Mutational analysis of a minibinder against an HPF/RaiA family protein

A phenylalanine on a β-strand presented its aromatic ring at the binding site, among aliphatic, polar and charged side chains. It belonged to the target, an HPF/RaiA family ribosome-associated protein from Chitinophagaceae.

Target sequence: MTIQFNTDNNLSVREGFSKKLQDMLNSELKRFDEIITRLEVHFGDENGHKKGVDDKRCLLEARVKGKNPVVVTAFASNYEIAAKDAAEKLKKTLNAVLQKMQAH

Starting 88-residue minibinder: SDELMFPIDSEKGLKKLVRLLEKHGMNKAAKVTKAFIKKSKERKTEKEFKDFFIDMFFIADYKIEGKKSEKEIEKLVKKVAKKYGLNQ

Computed backbone of the complex, before any changes:
Amino acid sequence: MTIQFNTDNNLSVREGFSKKLQDMLNSELKRFDEIITRLEVHFGDENGHKKGVDDKRCLLEARVKGKNPVVVTAFASNYEIAAKDAAEKLKKTLNAVLQKMQAH
Amino acid sequence: SDELMFPIDSEKGLKKLVRLLEKHGMNKAAKVTKAFIKKSKERKTEKEFKDFFIDMFFIADYKIEGKKSEKEIEKLVKKVAKKYGLNQ
Repeated sequence: MTIQFNTDNNLSVREGFSKKLQDMLNSELKRFDEIITRLEVHFGDENGHKKGVDDKRCLLEARVKGKNPVVVTAFASNYEIAAKDAAEKLKKTLNAVLQKMQAH
Repeated sequence: SDELMFPIDSEKGLKKLVRLLEKHGMNKAAKVTKAFIKKSKERKTEKEFKDFFIDMFFIADYKIEGKKSEKEIEKLVKKVAKKYGLNQ
């Protein structure tokens, strides 16, 4: 699948970091390669410098063949965990979509 | 189900987001989202629709997940309103 990274105005994503996340997302979402045409990743930080639990945010937009995009979010202490948690939510949603498609 | 499926880069996506916000009692956030839609009498780009959607959807998720208080949610909604030149 094609993976595109986007950040909000308060962040830049290094090339090495995006490669690491791309490999993780490809591995986590491999089962859905045939139905996801594009995955967009949107990162943000609630306050930038604020000390706190789960202040990093990740939104995944998964473009599914013949359907509107699936949108999920997660919050965590760092971007890798936020992306992994969002991917877990995405997998649950896409499993439900696949079940509906296979039932017919 | 299609409840998590949003045409995120269009007005239709924001209209669906309004319904989600209202379902969860987020009436101020819904009002701000409606104001953004109305202010777009000039043609908006797909990026402008998506950027607003993403900002407001994160706030919706904070509410749904119980991650922030009503006061914190209200502050975040006001920040989004200010970012897009909307009266809170």

The binder engaged the target through its N-terminal loop and third helix. Each variant was made from and compared with the baseline, the best design up to that point. All structures and binding effects were computed and would need confirming by experiment.

Variant 1 carried Asp9Trp, at a binder loop residue that formed a salt bridge with target Arg63. It was disfavored by the calculation. The tryptophan lay against target Glu61 and hydrogen-bonded to it, while binder Lys50 lost its salt bridge to that glutamate. The new contacts apparently did not repay the lost charge pairs.

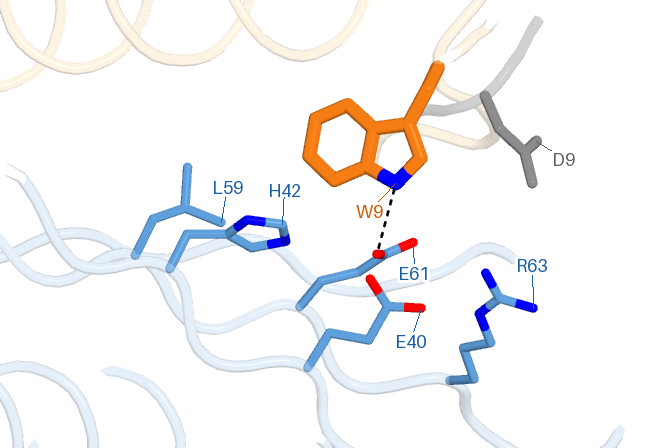
Asp9Trp, with the old side chain gray, the new one orange, and target residues including Glu61 and Arg63 blue. Each close-up shows one of several predicted models, with close polar atoms joined by dashes; the discussion ignores those that don't recur across predictions.

Variant 2 combined Met5Leu, Ile8Asn, Asp61His and Glu65Met. In the binder loop, Met5 touched target Lys67 through Val70 and Val97, and Ile8 touched target Glu61. In helix 3, Asp61 met target Thr73 and Phe75, and Glu65 paired with target Lys89. A large predicted loss followed. The binder could not be placed reliably, leaving the cause unresolved.

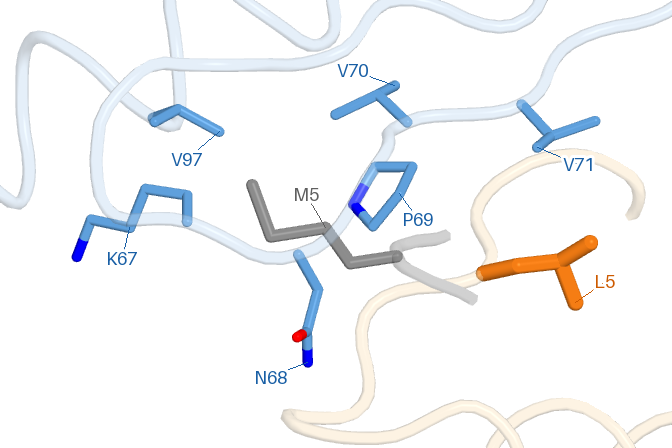
Met5Leu beside target Lys67, Asn68, Pro69 and Val70.

Variant 3 introduced Leu4Phe, Lys50Phe, Glu65Leu and Leu76Asp. Binder Leu4 bonded through its backbone to target Val71 and touched Thr93, Lys50 paired with target Glu40 and Glu61, Glu65 paired with target Lys89, and Leu76 grazed target Glu46. The set was strongly disfavored by the calculation. No dependable binding geometry emerged, possibly because salt bridges had been removed.

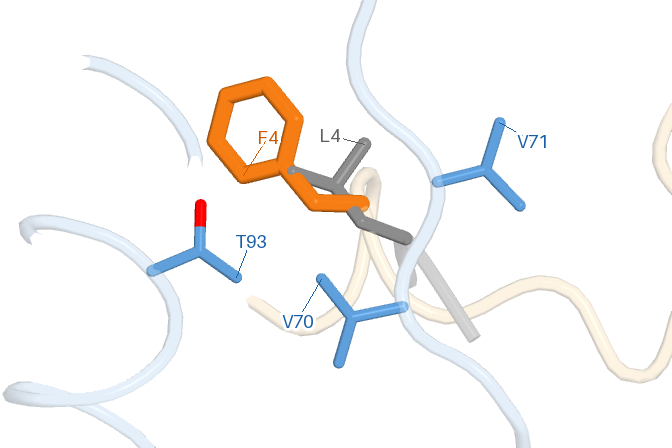
Leu4Phe with target Val70, Val71 and Thr93.

Variant 4 carried Phe58Tyr in helix 3, where the ring rested against target Arg57, Cys58, Leu59, Thr73 and Phe75. It outperformed the starting design in silico and became the baseline. Tyrosine kept those contacts and added hydrogen bonds to the backbone of target His42 and Leu59. Its hydroxyl probably satisfied polar groups that phenylalanine could not.

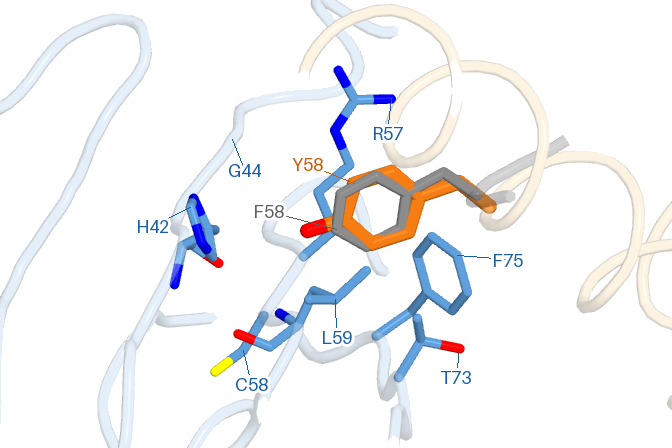
Phe58Tyr among target His42, Arg57, Leu59, Thr73 and Phe75.

In variant 5, Met5Gln replaced a side chain lying against target Lys67, Asn68 and Val70. Predicted binding was essentially unchanged, and the mutation was not kept. Glutamine preserved these contacts, touched target Pro69 and hydrogen-bonded to the Asn68 backbone, a bond perhaps offset by the cost of desolvating the amide.

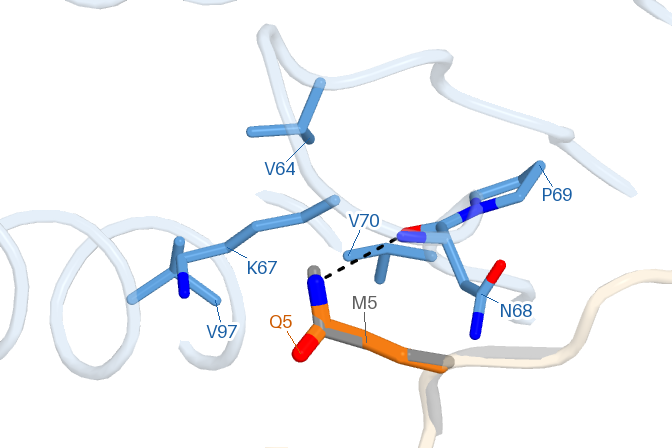
Met5Gln alongside target Lys67 through Val70.

Variant 6 comprised Phe6Leu, Ile8Tyr, Phe57Leu and Asp61Ser. Both binder phenylalanines covered target Val71, and Phe6 also bonded to the target Pro69 backbone. Ile8 touched target Glu61, while Asp61 engaged target Thr73, Phe75 and Lys89. The variant underperformed severely in silico. Leu6 lost the backbone bond and Val71, Leu57 kept only Val71, Tyr8 moved to Pro69, and Ser61 gave up the Lys89 salt bridge. A loosened binder loop may have contributed.

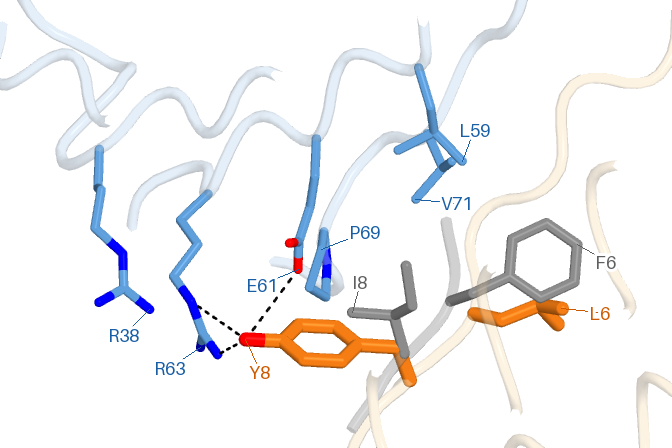
Ile8Tyr and Phe6Leu near target Glu61, Pro69 and Val71.

Variant 7 combined Lys50Tyr, Tyr58Asn, Asp61Ser and Leu76Val, altering the binder's contacts with the target's Glu40 and Glu61, the Leu59 patch, Thr73 and Glu46, respectively. It was predicted to impair binding greatly. The binder shifted, Tyr50 made hydrogen bonds in place of salt bridges, and Asn58 reached only target Arg57. Losing both charge pairing and aromatic packing was a plausible cause.

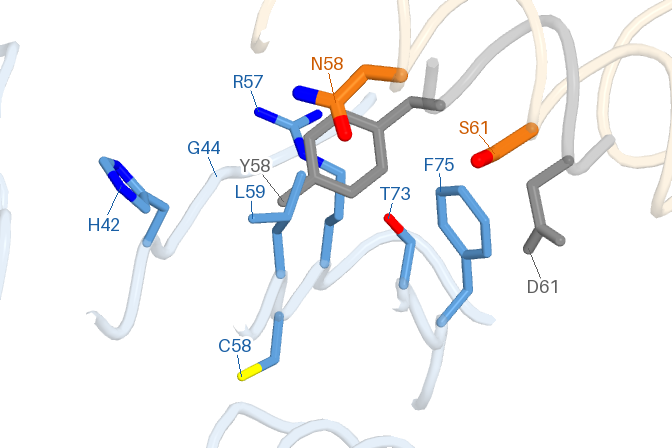
Tyr58Asn and Asp61Ser with target Arg57, Leu59, Thr73 and Phe75.

Variant 8 placed Lys50Asn, Ile54Tyr and Asp55Leu in helix 3. Lys50 had bridged the target glutamates, Ile54 had touched target His42 and Leu59, and Asp55 had no consistent partner. The predicted loss was large. Without a credible model of the complex, the mutations' effects could not be traced to contacts.

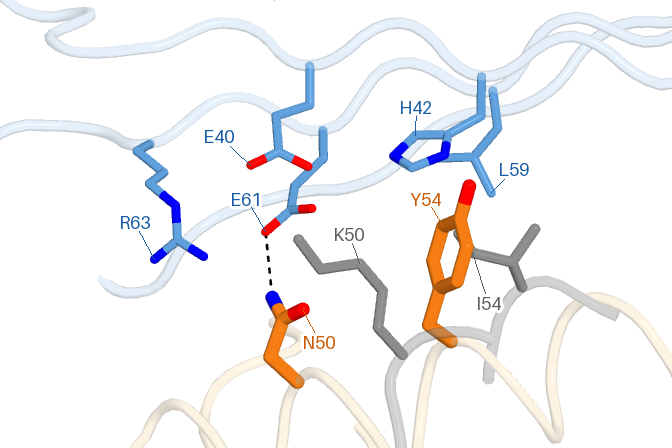
Ile54Tyr and Lys50Asn facing target Glu40, His42, Leu59 and Glu61.

Variant 9 altered the loop with Leu4Asn, Met5Gln and Ile8Met, at residues touching target Thr93, the Asn68 region and Glu61, respectively. The calculation showed no clear preference, so the baseline stood. Asn4 retained the backbone bond to target Val71, Gln5 bonded to target Asn68, and Met8 extended to Val71. Position 4 seemed to act mainly through its backbone.

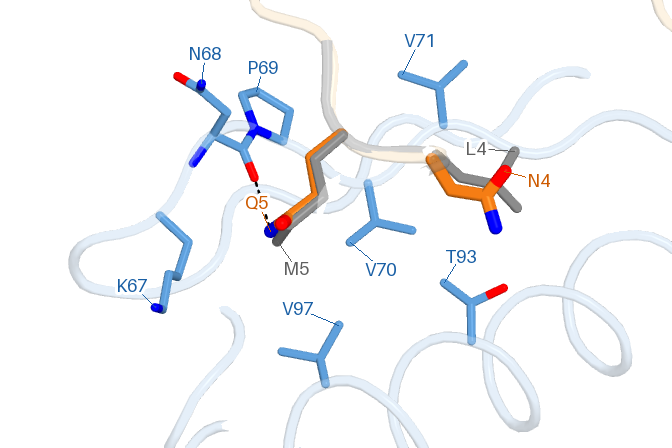
Met5Gln and Leu4Asn near target Asn68, Val71 and Thr93.

Variant 10 carried Lys50Met, at the lysine that paired with target Glu40 and Glu61 but also lay near the like-charged Arg63. This mutation was predicted to impair binding. Methionine touched only target His42, suggesting that attraction to the glutamates had outweighed any repulsion from the arginine.

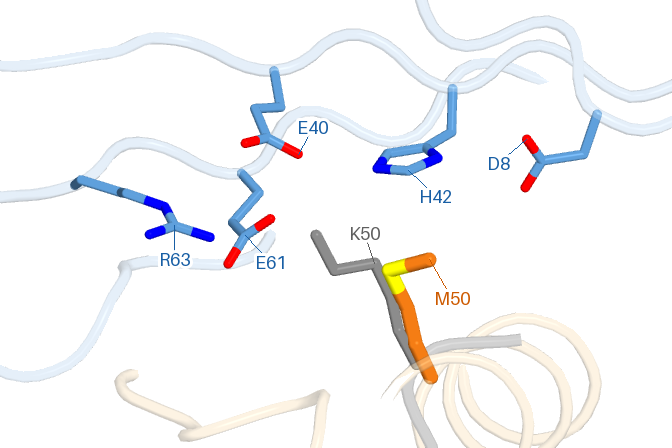
Lys50Met with target Glu40, His42, Glu61 and Arg63.

Variant 11 joined Phe6Trp, Lys50His, Tyr58Met and Tyr62Val. The original residues contacted the target's Pro69 and Val71, glutamate pair, Leu59 patch and Phe75, respectively. It underperformed the baseline in silico. Trp6 and Val62 kept their partners, but His50 only hydrogen-bonded to target Glu61, and Met58 touched just target Arg57 and Leu59. These latter mutations were the likelier causes.

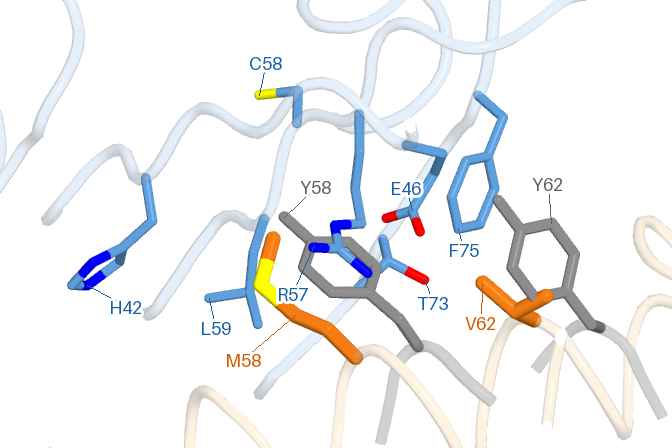
Tyr58Met and Tyr62Val beside target Arg57, Leu59 and Phe75.

Variant 12 contained Leu4Asn, Met5Thr and Ile8Met, at the loop contacts with target Thr93, Asn68 and Glu61, plus Lys39Ser, outside the interface in helix 2. It roughly matched the baseline in silico and was not adopted. Asn4 lost Thr93 but held its backbone bond, and Thr5 still lay along target Asn68 through Val70, again suggesting tolerant loop positions.

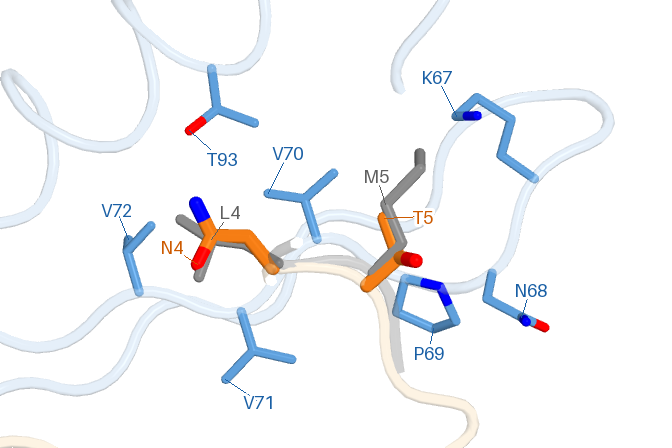
Met5Thr and Leu4Asn with target Asn68 through Val71 and Thr93.

Variant 13 introduced Pro7Asn, Ile54Arg and Asp61Ala. Pro7 had touched target Asn68, Ile54 target His42 and Leu59, and Asp61 target Thr73, Phe75 and Lys89. The predicted effect was neutral, and the baseline remained. Arg54 kept the isoleucine's contacts, probably through its aliphatic stem. Ala61 retained only Phe75, so the aspartate's polar contacts appeared dispensable in this combination.

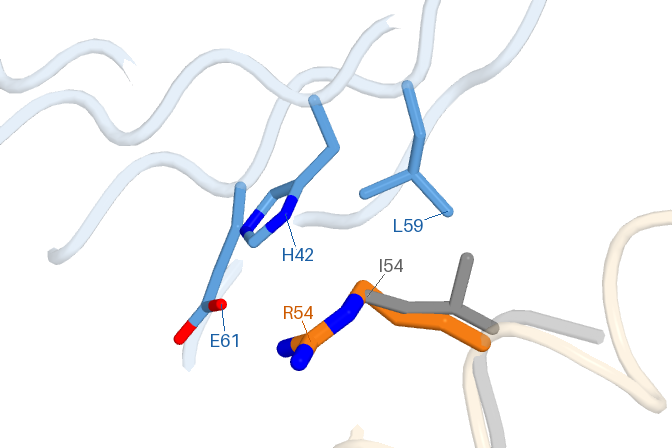
Ile54Arg near target His42, Leu59 and Glu61.

Variant 14 combined Phe57Asn, Tyr62Leu and Lys79Asn. Phe57 had covered target Val71 and Thr73, Tyr62 had met target Phe75, and Lys79 had brushed target Glu46. The calculation heavily disfavored it. No reliable bound arrangement was found, although a small polar residue would plausibly cover the valine poorly.

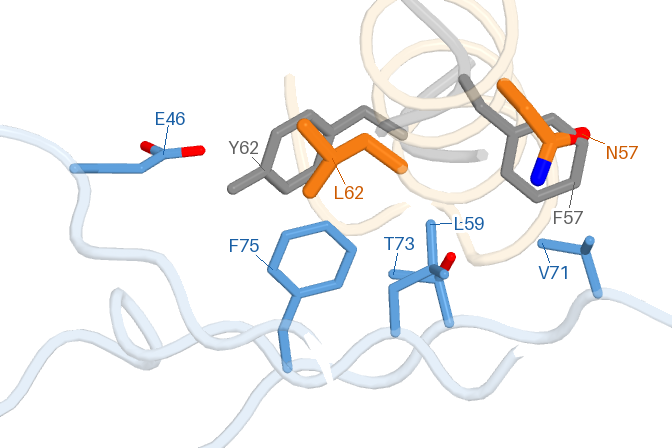
Phe57Asn and Tyr62Leu with target Val71, Thr73 and Phe75.

Variant 15 carried Lys50Asn alone, replacing the partner of target Glu40 and Glu61. The result was a large predicted loss. The binder's placement became uncertain, presumably because a short, neutral side chain offered neither lysine's charge nor methionine's packing. This mutation could by itself have accounted for the outcome of variant 8.

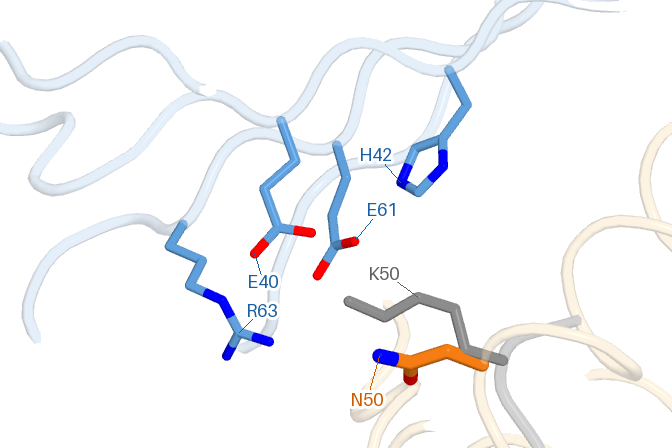
Lys50Asn facing target Glu40, His42, Glu61 and Arg63.

Variant 16 brought together Met5Gln, Ile8Met and Asp61Ser. Met5 had lain along the target's Asn68 loop, Ile8 against target Glu61, and Asp61 against target Thr73, Phe75 and Lys89. It gave a predicted gain and became the baseline. Gln5 bonded to the Asn68 backbone, Met8 added target Val71, and Ser61 kept Thr73 and Phave75 contacts without the salt bridge. Both loop mutations had appeared in the neutral variant 9, hinting at a role for serine, but that variant also carried Leu4Asn, so the credit could not be assigned.

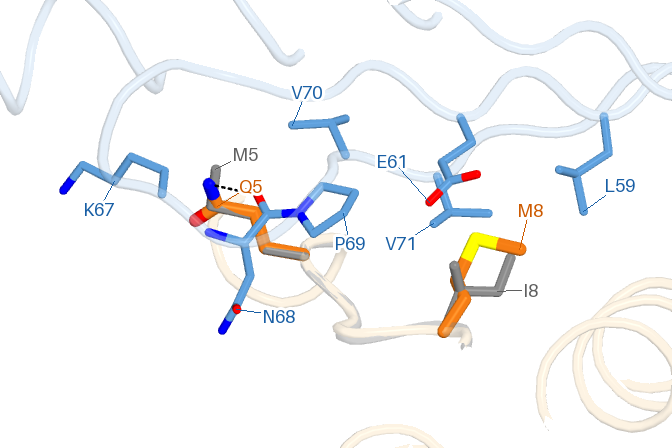
Met5Gln and Ile8Met near target Glu61, Asn68 and Val71.

Variant 17 carried Phe57Leu, at the ring spanning target Val71 and Thr73. The calculation disfavored it. Leucine contacted target Leu59 instead, while binder Gln5 lost target Pro69 and binder Phe6 lost Val71. The ring may therefore have helped seat the neighboring binder loop as well.

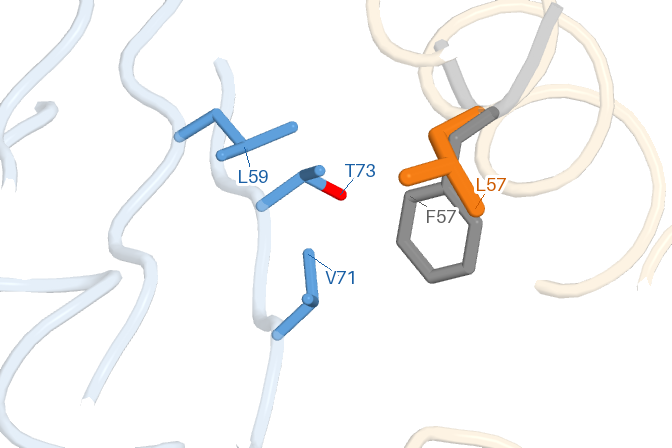
Phe57Leu with target Leu59, Val71 and Thr73.

Variant 18 comprised Gln5Glu, Pro7Ser and Tyr58Met. Both loop residues had contacted target Asn68, and Tyr58 had bonded to the target backbone at His42 and Leu59. It was predicted to impair binding severely. Glu5 made only glancing contacts, Ser7 had none that persisted, and Met58 lost the hydrogen bonds and target Phe75. Weakening loop and helix together probably explained the size of the effect.

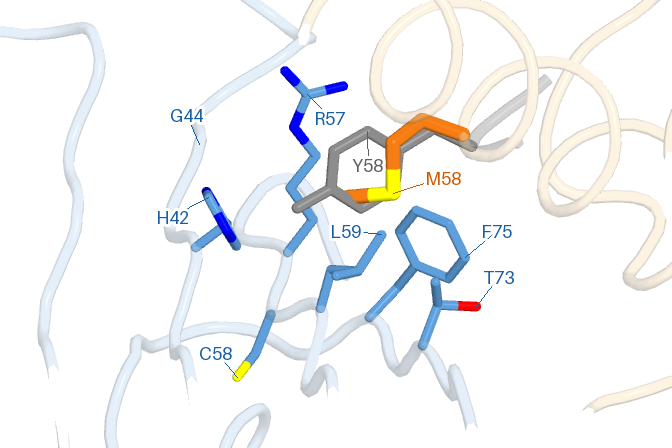
Tyr58Met among target His42, Arg57, Leu59, Thr73 and Phe75.

Variant 19 combined Leu4Ala, Pro7Asp, Thr33Val and Glu46Lys. Leu4 had contacted target Val71 and Thr93, and Pro7 target Asn68, whereas binder Thr33 and Glu46 had no lasting target contacts. It was favored by the calculation and became the baseline. Ala4 kept only the backbone bond, Asp7 skimmed target Asn68 and Pro69, and the helical mutations stayed off the interface. The contacts did not explain the gain.

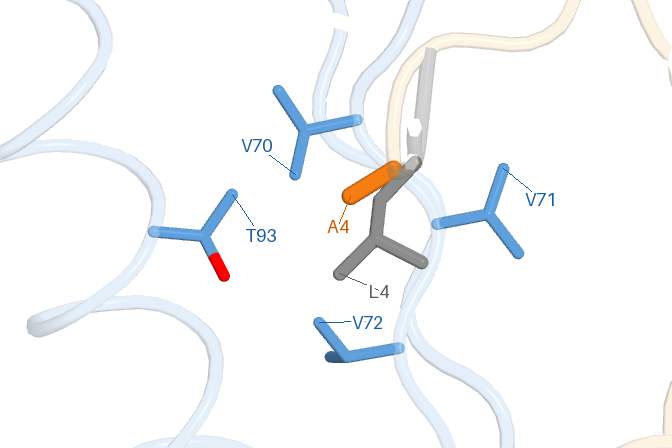
Leu4Ala beside target Val70, Val71, Val72 and Thr93.

Variant 19 was the best design overall and far outperformed the starting binder in silico, with a confidently predicted interface. It carried Leu4Ala, Met5Gln, Pro7Asp, Ile8Met, Thr33Val, Glu46Lys, Phe58Tyr and Asp61Ser.

Final sequence: SDEAQFDMDSEKGLKKLVRLLEKHGMNKAAKVVKAFIKKSKERKTKKEFKDFFIDMFYIASYKIEGKKSEKEIEKLVKKVAKKYGLNQ

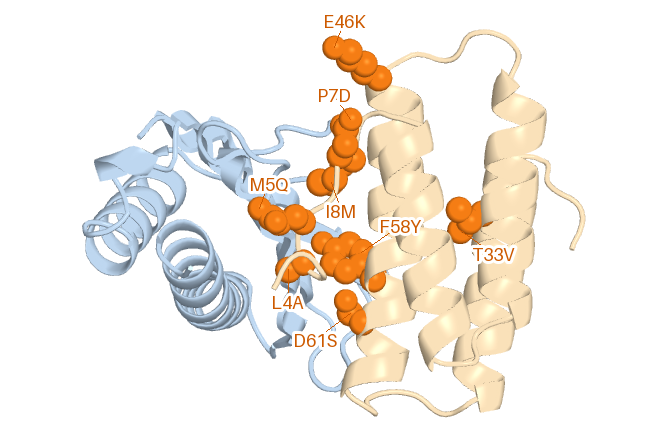
The final complex, with the target pale blue, the binder pale orange, and side chains that differ from the start as orange spheres.

Overall, the predictions favored a binder helix that matched both the charge and the nonpolar surface of the target's strands. Single mutations supported lysine at binder position 50 for target Glu40 and Glu61, phenylalanine at 57 over target Val71 and Thr73, and tyrosine at 58 to pack between target Leu59 and Phe75 while bonding to the Leu59 backbone. Binder position 54 accepted isoleucine or arginine, and 61 accepted a small side chain. Binder Glu65 kept its salt bridge to target Lys89 but was never tested alone.

In the binder loop, the favored designs retained backbone bonds from positions 4 and 6 to target Val71 and Pro69, an aromatic ring at 6, and aspartate at 9 opposite target Arg63. Positions 4, 5, 7 and 8 allowed more variety, with glutamine at 5 and methionine at 8 favored as part of a combination. The predictions argued against removing the charge at 50, replacing the aspartate at 9 with a bulky residue, or exchanging the rings at 57 and 58 for smaller, nonaromatic side chains.